How does a protein grip a surface where greasy side chains lie among charged ones? The site considered here, on the THUMP domain of the tRNA sulfurtransferase from Pseudomonas aeruginosa, mixes aromatic, acidic and basic residues across helices and loops. Covering nonpolar surface is generally favorable, but polar groups stripped of water need new partners.

The target sequence was: REMIERLTCTPGIGHFLEVHEYPLGDFDDILAKCKAHFGDQLAGKTFAVRCKRAGKHAFTSMEVERYVGSGLRRECGAAGIDLKQPEVEVRMEIRLDRLFVIHRQ

The starting binder, a 123-residue nanobody, was: EVQLVESGGGLVQPGGSLRLSCAASGFTFRGNPMSWVRQAPGKGLEWIGVITVFGKTYYNPSLKSLVTISRDNSKNTLYLQMNSLRAEDTATYYCARLRPGGGYSDLRGLDIWGQGTTVTVSS

The predicted pose of the binder on its target:
């Protein structure tokens, strides 16, 4: 079971960020994590995958975004990718050998 | 069983060209970056380069003009094209898989190795 962190809570707004931390797996593992957290939200919706990355990896943030975006589009019934005004933002950060999946409540 | 099997080594004259192949099995080839490394007789390991999931390549700067790495995901095969070969390119050539989180030029990040194929460049 992965750790959940509550990052901010502003009275009167009611927004929270949840951060789920994992050991970094390969691109199929990253896709599986994103499906688990966002899959139910994606049906019929536009989305964008946003990946921030720190470290000397043998991949770029764009490559992660392409692989995960293609997989979510194919497997979760999404309406399509919209990089400017997505209805759902699939956020992650990769830092060295750790993966952080970030979503709003 | 996870395996990497190199082939295509042999004897070649200086100035010649050679293409090495690496057949992968037992893991999702298309989802993993792949590297080539060589070891000349009596010397240490020398990183050649890496190819990412979508085909971007990073090379050892000293070898960049001599080599091209490519992959064919439909055949689970990694390739190393070598041109203008010299006697100093005589070595055993290994393919290897880079673990998630490994640095692109860090040999310690290579978790699965093939047995190697030997290239001899003879004048």
């Amino acid at each position: 079971r992965e750790m959940i962190e509550r990052l901010t809570c502003t009275p009167g707004i009611g927004h929270f960020l949840e951060v789920h931390e994992y050991p970094l797996g390969d691109f199929d593992d990253i896709l599986a994590k994103c499906k688990a957290h966002f899959g139910d939200q994606l049906a019929g919706k536009t989305f964008a995958v946003r990946c921030k990355r720190a470290g000397k990896h043998a991949f770029t943030s764009m490559e992660v975004e392409r692989y995960v975006g293609s997989g979510l589009r194919r497997e979760c019934g999404a309406a399509g990718i919209d990089l400017k005004q997505p209805e759902v933002e699939v956020r992650m950060e990769i830092r060295l050998d750790r993966l952080f999946v970030i979503h709003r409540q | 069983e996870v395996q990497l099997v190199e082939s295509g080594g042999g004897l070649v004259q200086p100035g010649g060209s050679l293409r090495l192949s690496c057949a992968a099995s037992g893991f999702t080839f298309r989802g993993n970056p792949m590297s080539w490394v060589r070891q000349a007789p009596g010397k240490g390991l020398e990183w050649i380069g890496v190819i990412t999931v979508f085909g971007k390549t990073y090379y050892n700067p000293s070898l960049k003009s001599l080599v091209t790495i490519s992959r064919d995901n439909s055949k689970n095969t990694l390739y190393l094209q070598m041109n203008s070969l010299r006697a100093e390119d005589t070595a055993t050539y290994y393919c290897a898989r880079l673990r998630p989180g490994g640095g692109y030029s860090d040999l310690r990040g290579l978790d699965i190795w093939g047995q190697g194929t030997t290239v001899t460049v003879s004048s």

Numbering runs sequentially along each chain and follows no antibody scheme. Structures and outcomes alike were computed, with each effect judged by a model's score for the interface and nothing measured in a lab. Every replacement was made in the binder, on the best design so far, and was compared with that design.

The first design carried p.Phe54Gln in CDR2, the second of the three binding loops, and its predicted binding was weaker. The phenyl ring had rested against the target's helical Glu63, Arg66 and Tyr67. The glutamine variant could not be placed reliably, so the loss of that broad contact was only a likely explanation. Phe54 stayed.

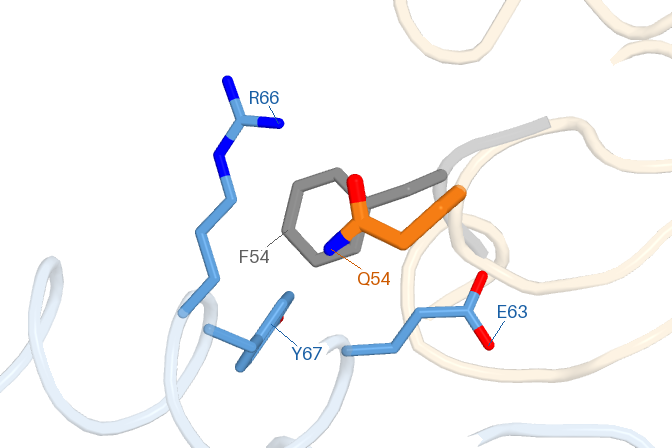
The p.Phe54Gln replacement, with the old side chain in gray, the new one in orange, and target Glu63, Arg66 and Tyr67 in blue. Throughout, dashed lines are the polar contacts of just the one model drawn; the discussion ignores those that don't recur across predictions.

In CDR3, p.Tyr104Pro was superior by the score and was carried forward. Tyrosine had lain along target Lys56, His57 and Ala58, with a main-chain hydrogen bond to Lys56, whereas proline touched only His57. Fewer contacts did not explain a gain, though proline may have usefully stiffened the loop.

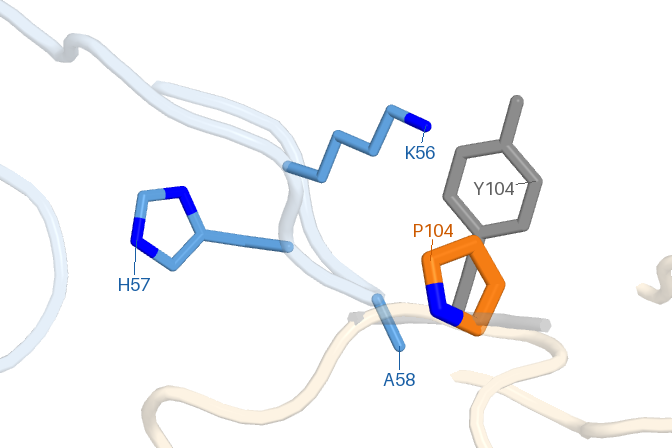
The p.Tyr104Pro replacement beside target Lys56, His57 and Ala58.

With p.Thr52Glu in CDR2, the modelled interaction got far weaker, and the design was dropped. Threonine had touched target Ala58 and hydrogen-bonded to Glu63. No dependable pose emerged for the variant, but a longer, negative side chain would plausibly be repelled by that target glutamate.

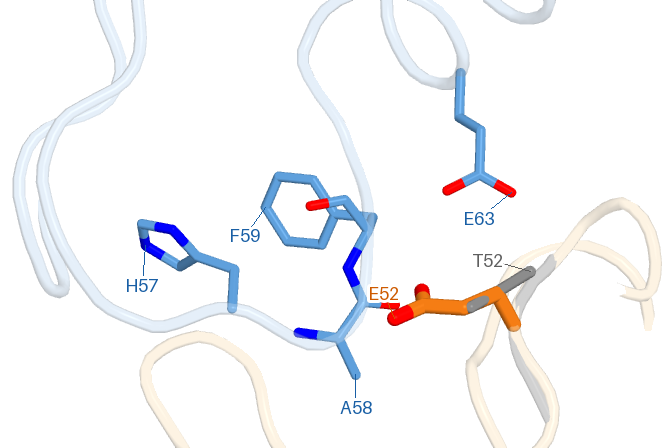
The p.Thr52Glu variant laid onto the earlier design's pose, with target His57, Ala58, Phe59 and Glu63.

At the same position, p.Thr52Trp was predicted to diminish binding sharply, so threonine remained. The pose was again uncertain. The large, rigid indole may have found no room where threonine had fitted between target Ala58 and Glu63.

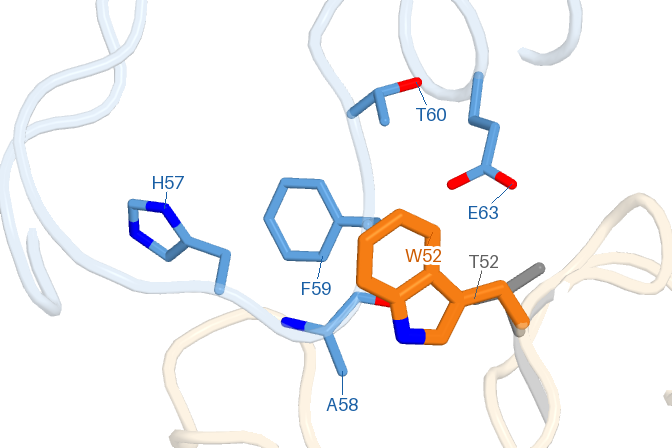
The p.Thr52Trp replacement near target His57, Ala58, Phe59, Thr60 and Glu63.

The design with p.Phe54Asp was inferior by the score and was set aside. Aspartate formed a salt bridge with target Arg66 and a hydrogen bond from its backbone to Glu63, but it lost the ring's contact with Tyr67 and brought its negative charge close to Glu63. The new polar bonds apparently did not repay those costs.

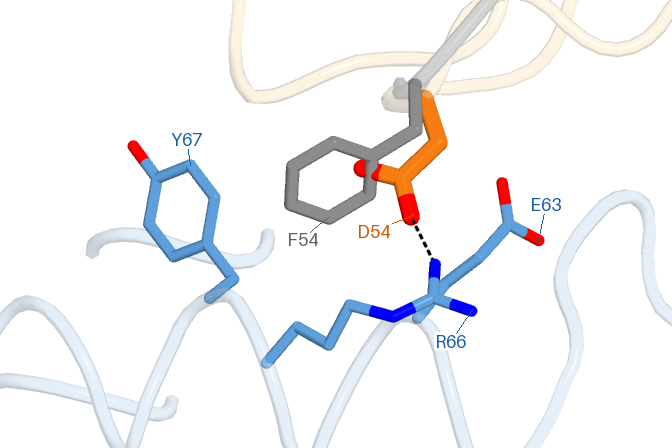
The p.Phe54Asp replacement facing target Glu63, Arg66 and Tyr67.

In CDR3, p.Gly102Ser was expected to help binding and was kept. Both residues only grazed target Lys56, His57 and Ala58, although binder Val50 now met Ala58. Local contacts offered little explanation, and the effect may have come through the shape of the loop.

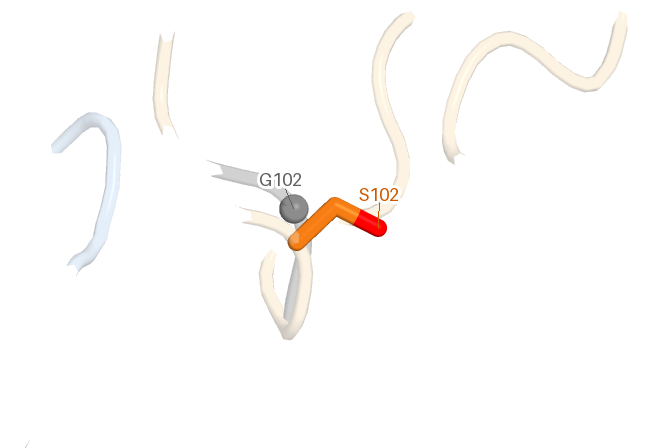
The p.Gly102Ser replacement, with no target residue near enough to draw.

Next came p.Thr28Ser in CDR1, which made predicted binding stronger and joined the best design so far. Threonine had both pressed against target Asp28 and hydrogen-bonded to it, while serine kept just the bond. The hydroxyl seemed to be the useful part, with the methyl group perhaps awkward beside a carboxylate.

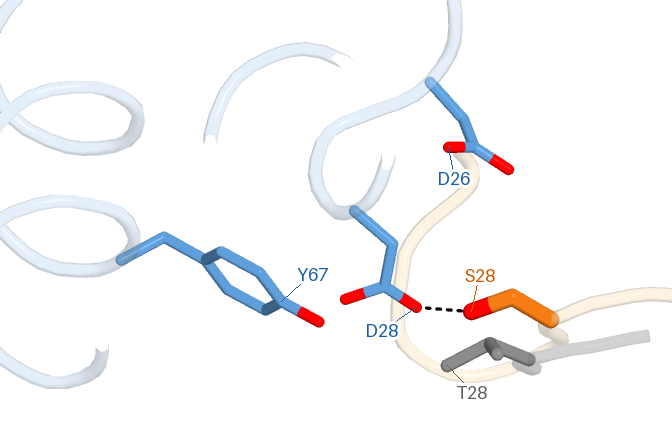
The p.Thr28Ser replacement with target Asp26, Asp28 and Tyr67.

Further along CDR1, p.Gly31Ile was far inferior by the score and was rejected. Glycine had shared a main-chain hydrogen bond with target Phe27. Isoleucine touched target Asp26, Asp28 and Tyr67, but that bond vanished, as did the bonds from binder Ser28 to Asp28 and from binder Asn32 to Asp26. The added bulk probably disturbed a close approach on which all these bonds depended.

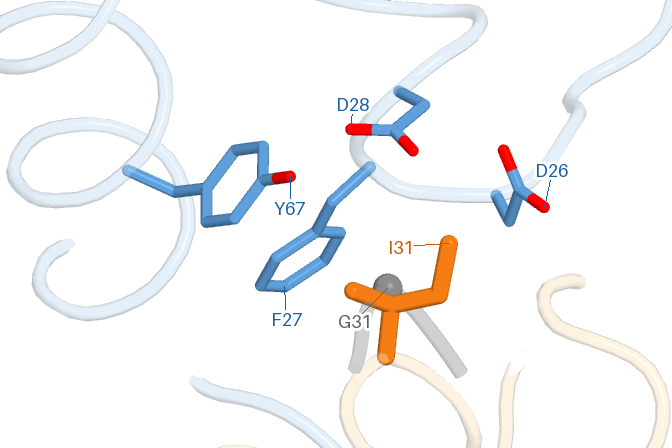
The p.Gly31Ile replacement among target Asp26, Phe27, Asp28 and Tyr67.

The CDR2 replacement p.Gly55Gln was expected to hurt binding and was not kept. Glycine had only brushed target Glu63, and glutamine found no lasting partner. Meanwhile binder Thr52 lost its packing against target Glu63, and binder Pro104 its contact with His57. Glycine may have allowed a turn that seated the binder well.

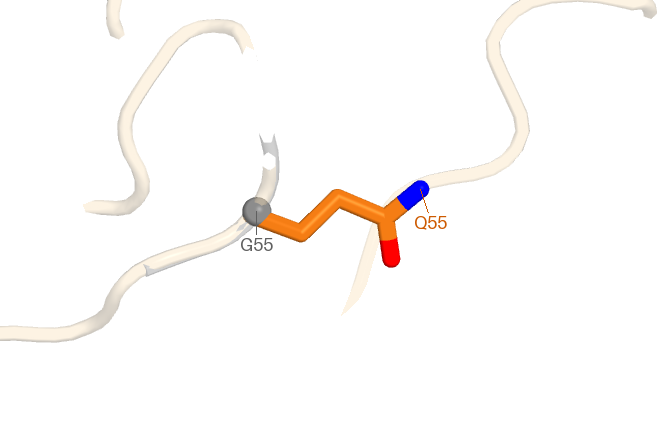
The p.Gly55Gln replacement, with no target residue within drawing distance.

In CDR3, p.Pro100Leu was predicted to boost binding and was adopted. Leucine preserved proline's contacts with target Leu24, Gly25 and Asp26 and also reached Phe27 and Phe59. A longer aliphatic side chain presumably shielded more of these aromatic rings from water.

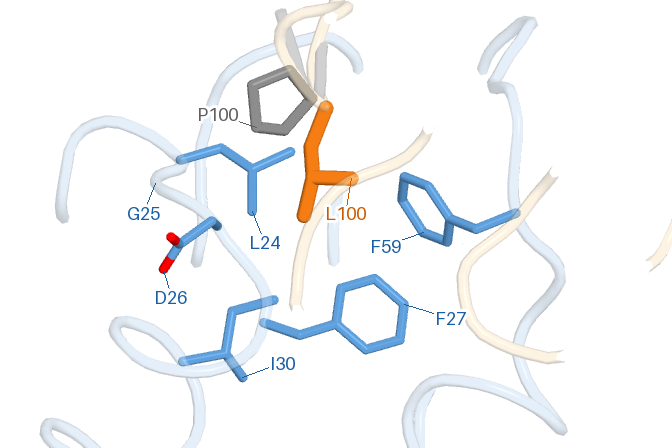
The p.Pro100Leu replacement with target Leu24, Gly25, Asp26, Phe27, Ile30 and Phe59.

With p.Pro33Ile in CDR1, the modelled interaction got stronger, and this became the best design so far. Isoleucine added target Phe59 to proline's contact with Ala58, and binder Gly103 gained a main-chain hydrogen bond with target Lys56. Binder Val50 and Pro104 lost contact with Ala58 and Lys56 respectively, and binder Phe54 lost a backbone bond to Glu63. Fuller coverage of Phe59 and the new bond may have outweighed these losses.

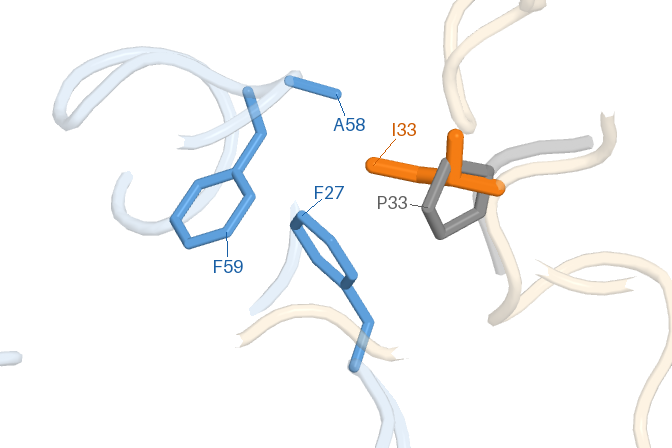
The p.Pro33Ile replacement beside target Phe27, Ala58 and Phe59.

The design with p.Phe54Trp was about level by the score, so phenylalanine stayed. Tryptophan covered the same target residues, Glu63, Arg66 and Tyr67, and added a hydrogen bond to the Glu63 backbone. Either aromatic face seemed adequate, and the extra bond brought no evident benefit.

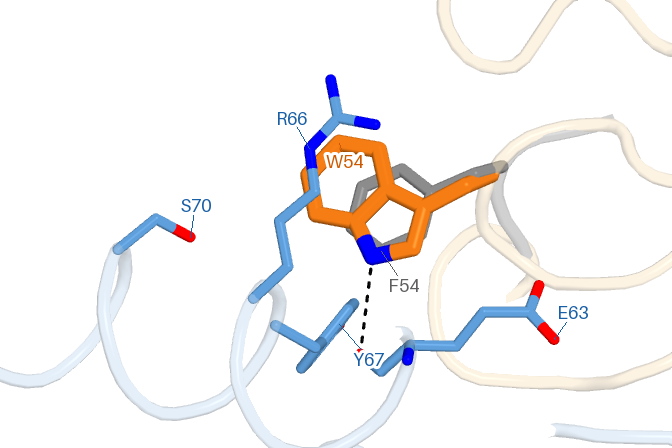
The p.Phe54Trp replacement with target Glu63, Arg66, Tyr67 and Ser70.

In CDR3, p.Gly101Ala left predicted binding essentially unchanged and was not adopted. Glycine had skirted several target loop residues, including Asp97, and alanine settled against that aspartate. A methyl group probably had little to gain from a charged neighbor.

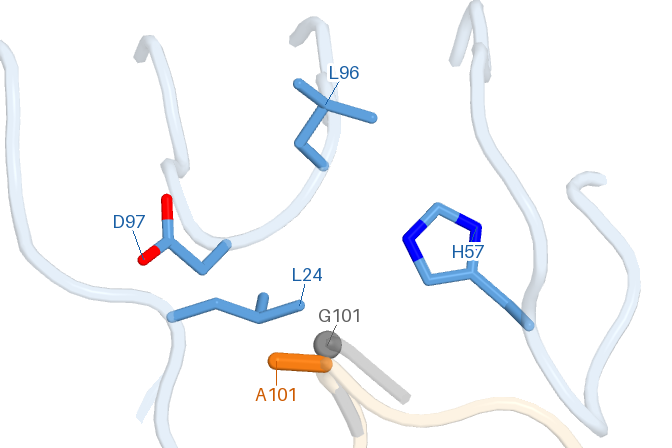
The p.Gly101Ala replacement near target Leu24, His57, Leu96 and Asp97.

After p.Thr52Leu, the modelled interaction held steady, and threonine was retained. Leucine gave up the hydrogen bond and packing with target Glu63 and leaned on Ala58, which binder Ile33 ceased to touch. The bond thus looked dispensable, suggesting that glutamate and tryptophan had suffered from charge and excess bulk.

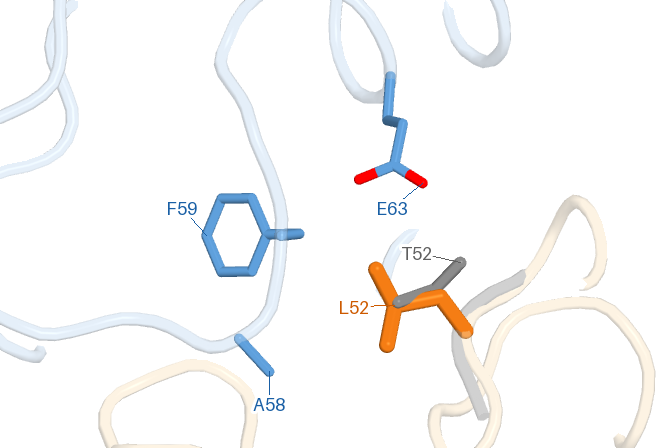
The p.Thr52Leu replacement beside target Ala58, Phe59 and Glu63.

In CDR1, p.Asn32Val was expected neither to help nor to hurt binding, and asparagine stayed. Valine remained against target Asp26 but lacked asparagine's hydrogen bond to it. Such a bond can be worth little when water serves the carboxylate equally well.

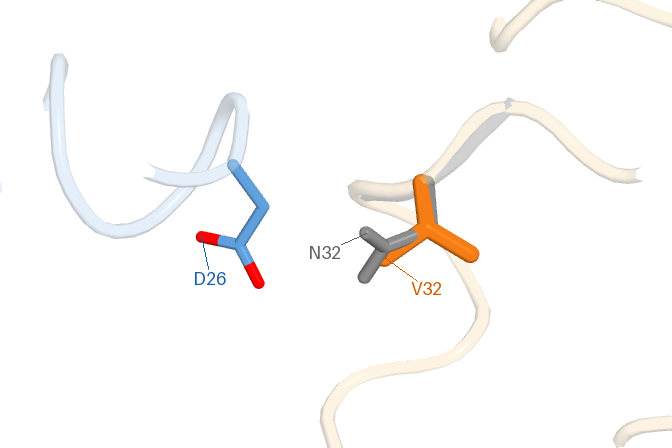
The p.Asn32Val replacement next to target Asp26.

With p.Phe54Ile, predicted binding was far weaker, and the design was discarded. Isoleucine touched target Glu63 but lost the ring's contacts with Arg66 and Tyr67. Together with the glutamine, aspartate and tryptophan variants, this suggested that the helix favored a broad aromatic face, which hydrophobicity alone could not replace.

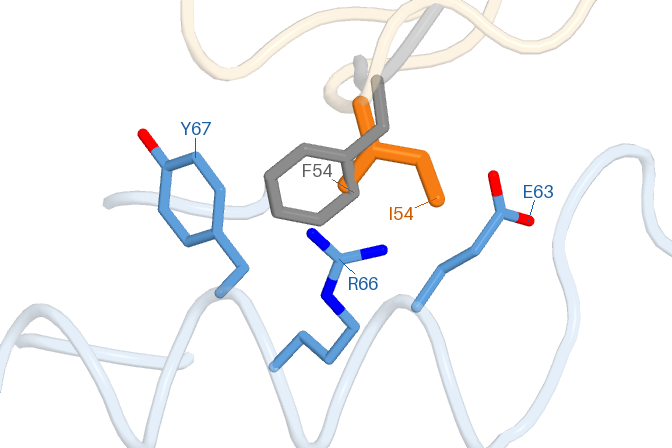
The p.Phe54Ile replacement facing target Glu63, Arg66 and Tyr67.

The CDR2 replacement p.Tyr58Gly made no appreciable difference to the score and was not carried forward. The binder's tyrosine had scarcely reached the target's Ala58, and glycine made no consistent contact. This ring appeared to be peripheral to the interface.

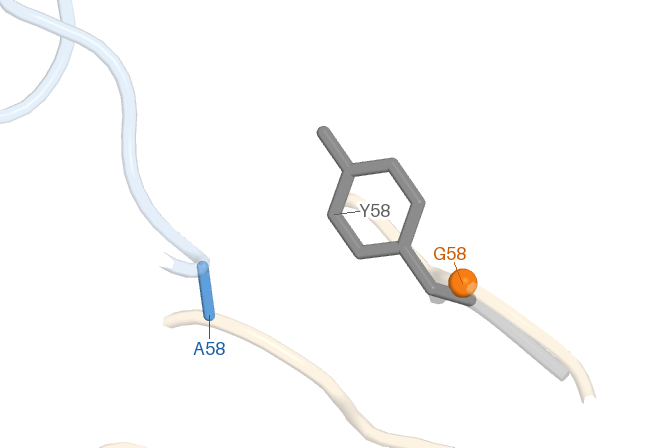
The binder's p.Tyr58Gly replacement near the target's Ala58.

Back in CDR1, p.Ser28Arg gave similar predicted binding, so serine remained. Arginine lay against target Asp28 and exchanged serine's hydrogen bond for a salt bridge. The cost of ordering and partly dehydrating a long, charged side chain may have cancelled the attraction.

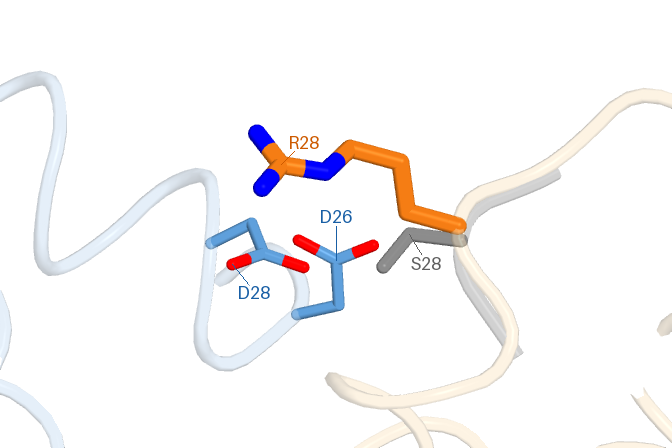
The p.Ser28Arg replacement with target Asp26 and Asp28.

The design with p.Thr52Gly was comparable by the score, and threonine again stayed. Glycine lost the hydrogen bond and packing with target Glu63, while binder Tyr58 came to rest on target Ala58, perhaps in compensation. Position 52 therefore seemed to need no side chain, although an unsuitable one could be costly.

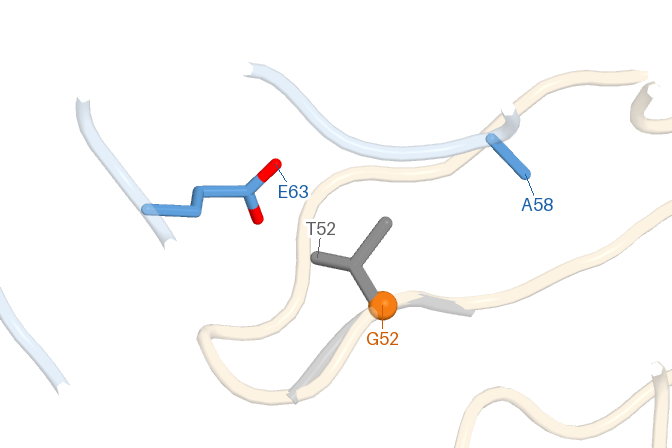
The p.Thr52Gly replacement with target Ala58 and Glu63.

The best design overall combined p.Thr28Ser, p.Pro33Ile, p.Pro100Leu, p.Gly102Ser and p.Tyr104Pro. It was far superior to the start by the score, and its interface was predicted with confidence.

Its sequence was: EVQLVESGGGLVQPGGSLRLSCAASGFSFRGNIMSWVRQAPGKGLEWIGVITVFGKTYYNPSLKSLVTISRDNSKNTLYLQMNSLRAEDTATYYCARLRLGSGPSDLRGLDIWGQGTTVTVSS

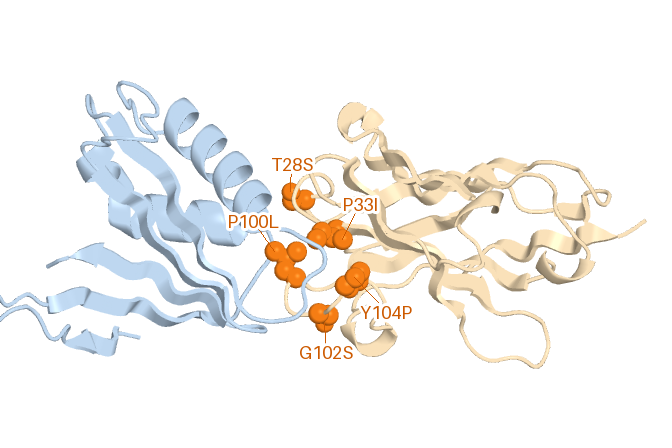
The whole final complex, with the target in pale blue, the binder in pale orange, and side chains that differ from the start as orange spheres.

The predictions favored a binder that covered the target's aromatic residues with well-fitted nonpolar side chains. That meant leucine at binder position 100 against target Phe27 and Phe59, isoleucine at 33 against Ala58 and Phe59, and phenylalanine or tryptophan at 54 across Glu63, Arg66 and Tyr67. Binder Val53 also met Phe27 and Tyr67 but was never varied. Around this core, binder Gly31 and Gly103 made main-chain bonds to target Phe27 and Lys56, and serine or arginine at binder position 28 suited target Asp28. Binder Ser102 and Pro104 were favored for reasons the contacts left unclear.

The choices to avoid in the binder were glutamate or tryptophan at 52, a nonaromatic residue at 54, and sizeable side chains in place of Gly31 or Gly55. An added hydrogen bond or salt bridge was no guarantee of stronger predicted binding, and the predictions more consistently favored extending nonpolar contact toward target Phe59 while leaving room for the backbones to meet.